A glutamate on a β-strand, flanked in the sequence by a tryptophan and a valine, marks the site that this nanobody faces on an FkbM family methyltransferase from an Actinomycetes bacterium. All structures and binding outcomes described here are computed predictions, not measurements.

Target: MHRLPPALAAAATPRILELLGDGPGRVLELGFAGIHARPLELAGWEVVVVEPDPVRVEQARQRGAQVVDRPEDRFDAVVAPAGAGLEGIEAARAIIVARDGSVHERR

Starting nanobody: QVQLQESGGGLVQAGGSLRLSCAASGNTSNLLVMGWYRQAPGKEREFVAAINHKEKTKYADSVKGRFTISRDNAKNTVYLQMNSLKPEDTAVYYCASRTRGYWGQGTQVTVSS

Backbone model:
């Protein structure tokens, strides 16, 4: 998983929102410590956060994110950094944030 | 800290209509997305419809064109208008804020042929 500096990760939020639209639906945010959770909620999505780094879990919770250890559901979309392992995650759409901060939807 | 109470279920003939209500009480400020789910005997709970705070909606394919979800934010209430009901719509219907983990107790809808 390619972790981005927080400022670069946050800069991707507008493009993620552009690709996803207004919801409703369920989005899994993986590996961003909840940086995108509140913006996605305000756009009308339900957001579940998975954060592998225990220290960053607390950051996600302070941002108001619903953090889980293991996602149990299908999602309408996953938002993940490039190189993230998506095994076992069922999502209709995948929004990938590359190392350079560029965002694309993978099918 | 949030309670959800469904009402409006009952027995109706096939082709008929029902309107379900879901009243939310307690600390409701973060209930941005609300949904309806249903569970028929012997089946898993399934998604029916959702509405967000911008009033954008999503429906299961099986109910599109027949069911309409709406909300009245002043009353903290979500509605499900169910038209052209079929026997296969028979289920317990639940209102939920799924990500926040709040579920109502359910209301029975029975559609007779």
């Amino acid at each position: 998983m390619h972790r981005l500096p927080p400022a670069l990760a946050a800069a991707a939020t507008p493009r993620i929102l552009e690709l996803l639209g207004d919801g409703p639906g369920r989005v899994l945010e993986l590996g961003f410590a909840g940086i995108h959770a509140r913006p996605l909620e305000l756009a009308g999505w339900e957001v579940v956060v998975v954060e592998p780094d225990p220290v960053r879990v607390e950051q996600a919770r302070q941002r108001g994110a619903q953090v889980v250890d293991r996602p149990e559901d299908r999602f309408d979309a996953v938002v993940a950094p490039a190189g993230a392992g998506l095994e076992g995650i069922e999502a209709a759409r995948a929004i990938i944030v590359a190392r350079d901060g560029s965002v694309h939807e993978r099918r | 800290q949030v309670q959800l109470q469904e009402s409006g279920g009952g027995l109706v003939q096939a082709g008929g209509s029902l309107r379900l209500s879901c009243a939310a009480s307690g600390n409701t400020s973060n209930l941005l997305v609300m949904g309806w789910y249903r569970q028929a005997p012997g089946k898993e709970r399934e998604f029916v419809a959702a509405i967000n705070h911008k009033e954008k909606t999503k429906y299961a394919d099986s109910v599109k064109g027949r069911f309409t979800i709406s909300r009245d934010n002043a009353k903290n209430t979500v509605y499900l208008q169910m038209n052209s009901l079929k026997p296969e719509d028979t289920a317990v219907y639940y209102c939920a804020s799924r990500t926040r983990g709040y579920w109502g107790q359910g209301t029975q809808v029975t559609v007779s042929s």

Numbering runs sequentially along each chain and follows no antibody scheme. At the start, the nanobody's CDR3 lies against that glutamate, target Glu46, and the nearby Arg26. CDR2 covers the loop from target Asp22 to Pro24, and CDR1 reaches the helix bearing target Glu41. Each step makes one substitution in the nanobody and compares the result with the best design so far.

The first step is K58N in CDR2, where Lys58 rests on target Pro24 and forms a salt bridge with target Asp76. The variant underperforms the starting design in silico by a wide margin. No reliable binding mode emerges, perhaps because this version of the interface needs the charge pair, which a short, neutral asparagine cannot make.

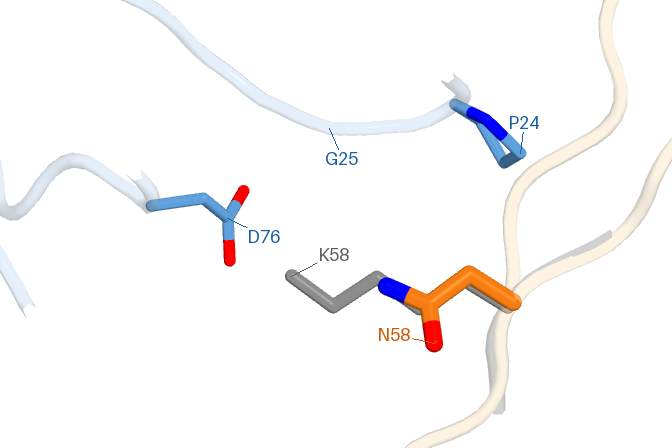
K58N beside target Pro24, Gly25 and Asp76, with the old side chain gray, the new one orange and target residues blue. Throughout, dashed lines are the polar contacts of just the one model drawn; the description keeps to bonds found in a majority of the models.

R98Y replaces a CDR3 arginine that pairs with target Asp73 while lying against the similarly charged target Arg26. In silico, it underperforms badly. The model cannot place the variant with confidence, so any relief from repulsion seems not to make up for losing the arginine.

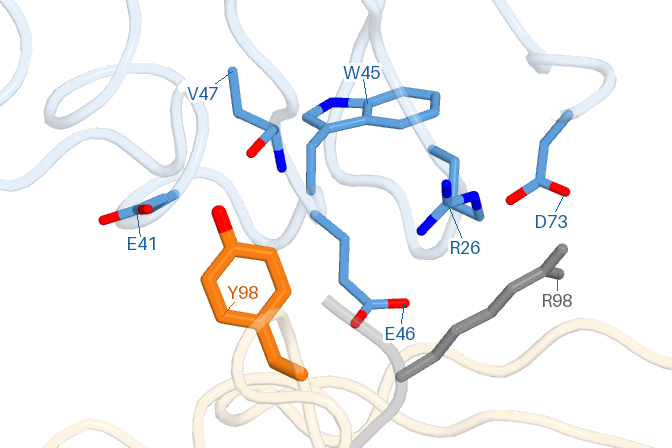
R98Y, overlaid on the earlier design's pose, among target Arg26, Glu46 and Asp73.

In CDR1, Val33 presses against target Glu46. Substituting it, V33S, gives a design that strongly underperforms in silico. Its position on the target is uncertain. Serine could in principle hydrogen-bond to glutamate, but the branched, nonpolar bulk of valine may matter more here.

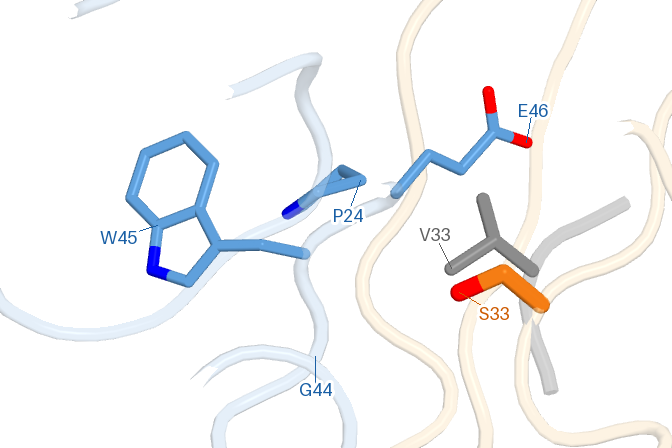
V33S near target Pro24, Trp45 and Glu46.

A50G removes the methyl group with which CDR2 Ala50 touches target Pro24. This variant also falls far short, underperforming in silico. No dependable complex is predicted. Glycine gives up a nonpolar contact and loosens the backbone, and either could be responsible.

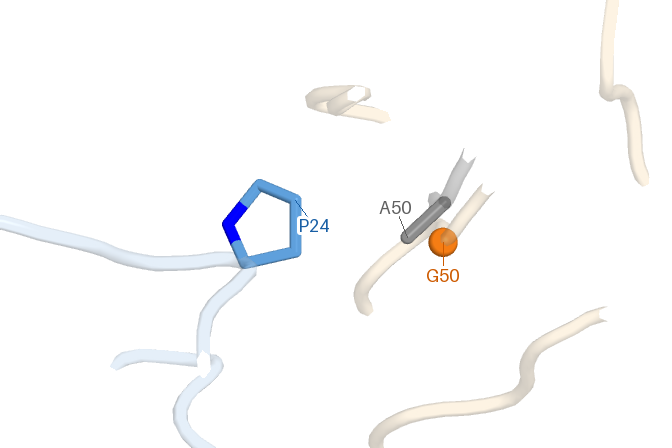
A50G opposite target Pro24.

The step T99S alters a CDR3 threonine that hydrogen-bonds to target Arg26 and Glu46 and packs against target Glu46 and Gln66. In silico the two designs are about level, and threonine stays. Serine loses the side-chain hydrogen bonds and the Gln66 contact, but keeps its packing and backbone bond to Glu46. Nanobody Arg98 adds a backbone bond to the same glutamate, which may compensate.

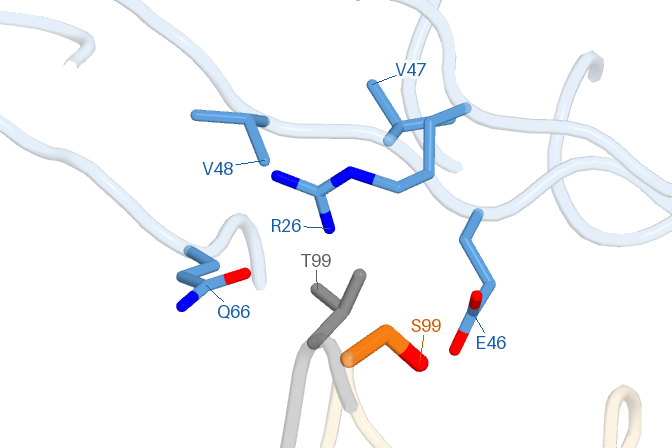
T99S with target Arg26, Glu46 and Gln66.

T99Y puts an aromatic ring in place of that threonine, between the same target neighbors. It underperforms in silico. Tyrosine hydrogen-bonds to target Glu41 and lies against Glu41, Glu46, Val47 and Gln66, while losing the side-chain bonds to Arg26 and Glu46. Serine lost those too, so the ring's bulk is the likelier problem.

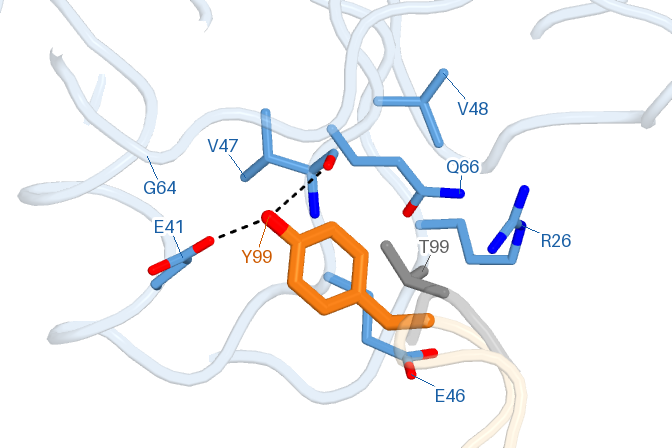
T99Y among target Glu41, Glu46, Val47 and Gln66.

Lys54 in CDR2 forms a salt bridge with target Asp22 and leans on target Ala43. With K54V, the design underperforms in silico by a large margin. The prediction settles on no clear arrangement, plausibly because valine has neither the reach nor the charge to engage the aspartate.

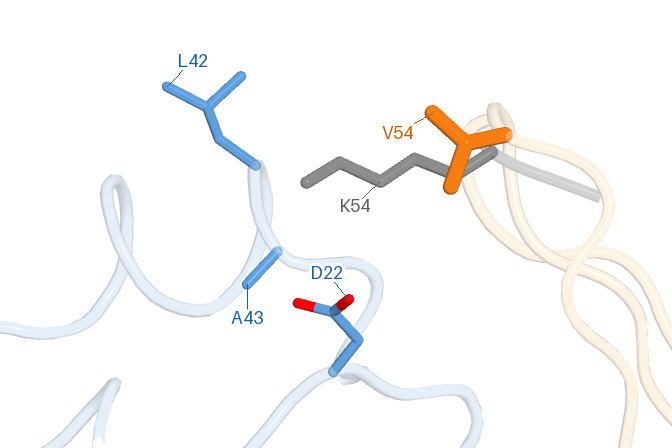
K54V near target Asp22, Leu42 and Ala43.

S97N changes a CDR3 serine that only grazes target Glu46. The variant outperforms the starting design in silico and becomes the best design so far. Asn97 makes no consistent contact with the target. Nanobody Arg98 gains a backbone hydrogen bond to Glu46, while Thr99 loses its bond to target Arg26 and its packing on Glu46 and Gln66. The benefit may come indirectly, through the shape of the loop.

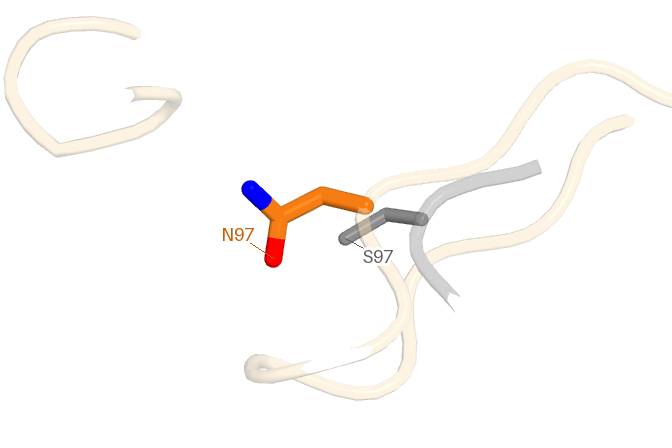
S97N, with no target residue near enough to be drawn.

With Asn97 in place, V33K exchanges the valine resting on target Glu46 for a lysine. The result underperforms severely in silico. No trustworthy pose is found, despite the opposite charges. Since both serine and lysine fare poorly, the position probably calls for a compact, nonpolar side chain.

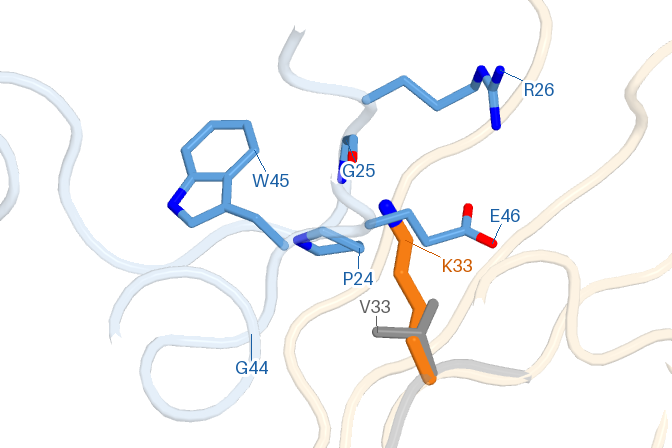
V33K, overlaid on the earlier design's pose, near target Pro24, Arg26 and Glu46.

K56G removes a CDR2 side chain that now merely brushes target Asp22, Gly23 and Pro24. In silico, this design underperforms the best so far. Gly56 still skims Gly23 and Pro24, but nanobody Asn52 shifts a hydrogen bond from the backbone of Asp22 to that of Gly23, and Lys54 stops packing on Asp22. Lys56 may therefore help keep its neighbors in position.

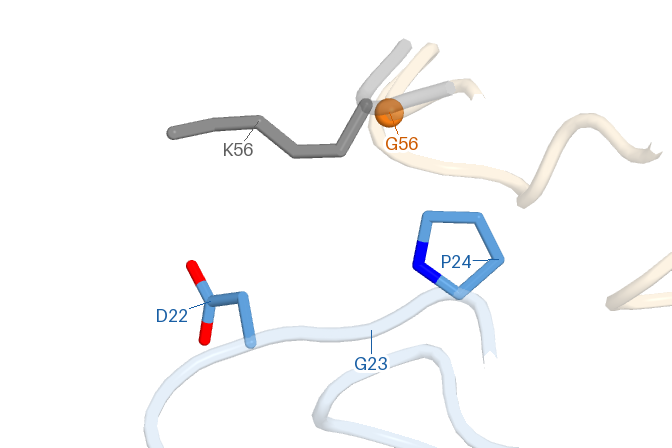
K56G alongside target Asp22, Gly23 and Pro24.

K54V is now tested in the Asn97 design, where Lys54 pairs with target Asp22 and packs against both it and target Ala43. Again it underperforms heavily in silico. The complex is poorly defined, as before, which suggests that the lysine matters with either residue at position 97.

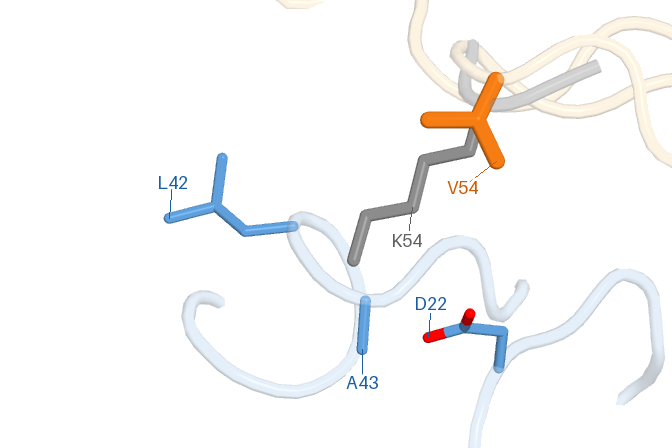
K54V in the Asn97 design, with target Asp22, Leu42 and Ala43.

L32W enlarges the CDR1 residue that lies on target Glu41. The tryptophan variant underperforms in silico. Its ring contacts target Leu42 in place of Glu41, and nanobody Thr99 regains its packing on target Glu46. Leucine's smaller, more adaptable side chain may simply fit this helix better.

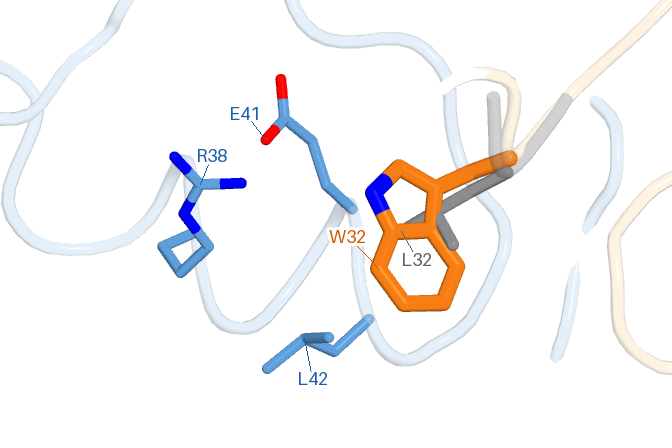
L32W against target Arg38, Glu41 and Leu42.

N30E, also in CDR1, replaces an asparagine that hydrogen-bonds to target Arg38. It outperforms the best design so far in silico and is carried forward with S97N. Glu30 holds no stable contact, and nanobody Lys54 loses its packing on target Asp22, so the contacts do not explain the gain. A loose attraction to Arg38 is one possibility.

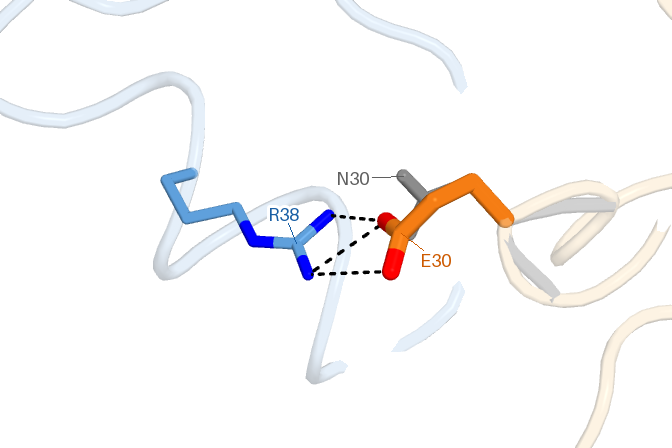
N30E near target Arg38.

K58N is next made in the N30E+S97N design, in which Lys58 still touches target Pro24 and pairs with target Asp76. This time the substitution outperforms in silico, and it is kept. Asn58 stays on Pro24 without the salt bridge. In the nanobody's framework, Tyr37 gains a hydrogen bond to target Glu46 and Phe47 settles against target Arg26. Lys56 now packs on Pro24, Ala50 and Asn52 leave it, and Lys54 loses its salt bridge with target Asp22. The earlier substitutions may allow a shifted fit that no longer needs these charge pairs.

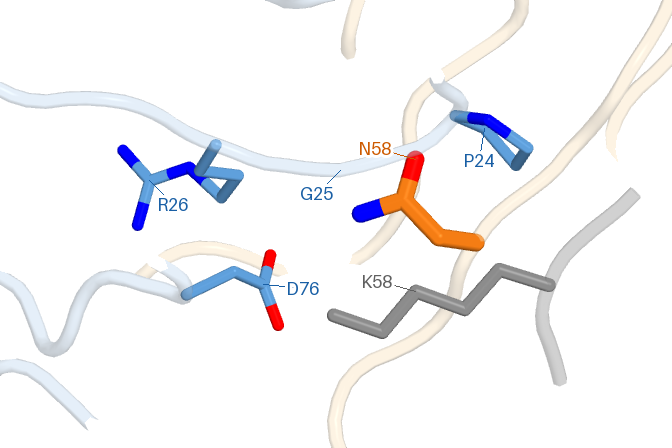
K58N in the N30E+S97N design, with target Pro24, Arg26 and Asp76.

In this arrangement Arg98 lies on target Glu46 and Val48, still close to the positive charge of target Arg26. Applying R98Y here yields a variant that underperforms in silico. Tyrosine keeps that packing, reaches target Val68 and makes a backbone hydrogen bond to target Gln66. Nanobody Arg100 gains a salt bridge with target Glu41, while Thr99 leaves target Ala65. The contacts offer no clear reason for the decline, though a cation may suit the surroundings of Glu46 better than a ring.

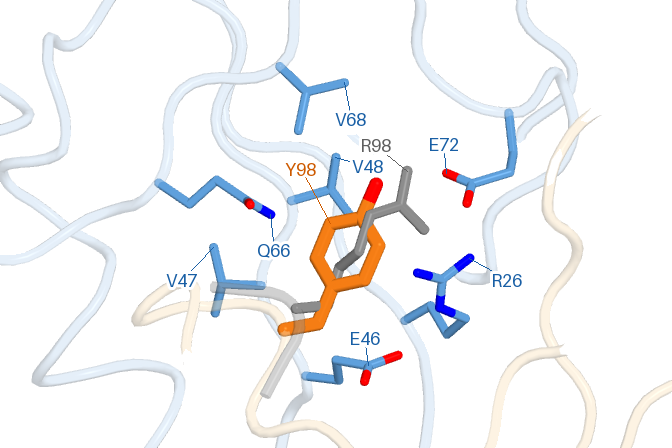
R98Y among target Arg26, Glu46, Val48, Gln66 and Val68.

T99K lengthens a threonine that now packs on target Glu41 and Ala65 and hydrogen-bonds to the backbones of target Val47 and Gln66. In silico, the lysine variant underperforms markedly. It forms a salt bridge with Glu41, bonds to the backbone of target Gly64 and touches Gln66. Nanobody Glu30 also pairs with target Arg38, and Ala50 and Asn52 return to target Pro24. However, the framework contacts of Tyr37 and Phe47 disappear, as does the packing of Leu32 on target Leu42. A long side chain here probably pushes the nanobody out of its preferred fit.

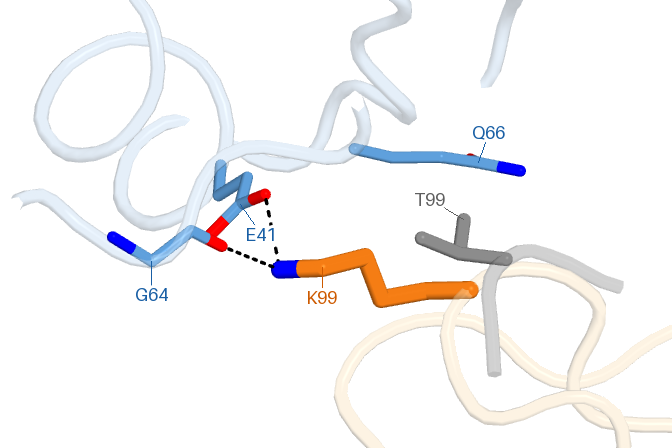
T99K, with the previous nanobody overlaid on the new pose, near target Glu41, Gly64 and Gln66.

The best design overall is N30E+K58N+S97N. It outperforms the starting nanobody in silico by a wide margin, and its interface is predicted with confidence.

Final nanobody: QVQLQESGGGLVQAGGSLRLSCAASGNTSELLVMGWYRQAPGKEREFVAAINHKEKTNYADSVKGRFTISRDNAKNTVYLQMNSLKPEDTAVYYCANRTRGYWGQGTQVTVSS

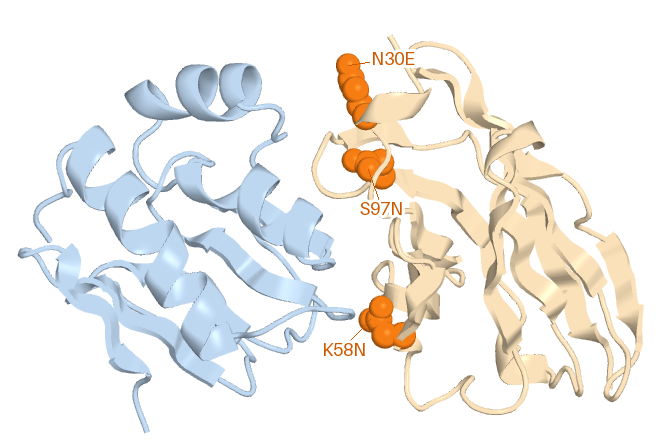
The final complex, with the target pale blue, the nanobody pale orange and the side chains that differ from the start as orange spheres.

The predictions favor a binder that surrounds target Glu46 with a compact, nonpolar Val33, a hydrogen-bonding Tyr37 and the long side chain of Arg98, which is preferred to tyrosine even near target Arg26. Position 99 suits a small hydroxyl-bearing residue, with threonine bonding to the target backbone in the final model. Leu32 and His53 lie on the helix around target Leu42, Asn52 bonds to the backbone of target Gly44, and Phe47 covers Arg26, although of these only Leu32 was varied. Lys56 and Asn58 rest on target Pro24, with asparagine favored only in the design already carrying Glu30 and Asn97, both of which help without lasting contacts.

The same predictions argue against glycine at 50 or 56, serine or lysine at 33, tryptophan at 32, and large side chains at 99. They also disfavor valine at 54, though it was tested only while Lys54 still paired with target Asp22. On this surface, they appear to reward a close overall fit more than an added salt bridge.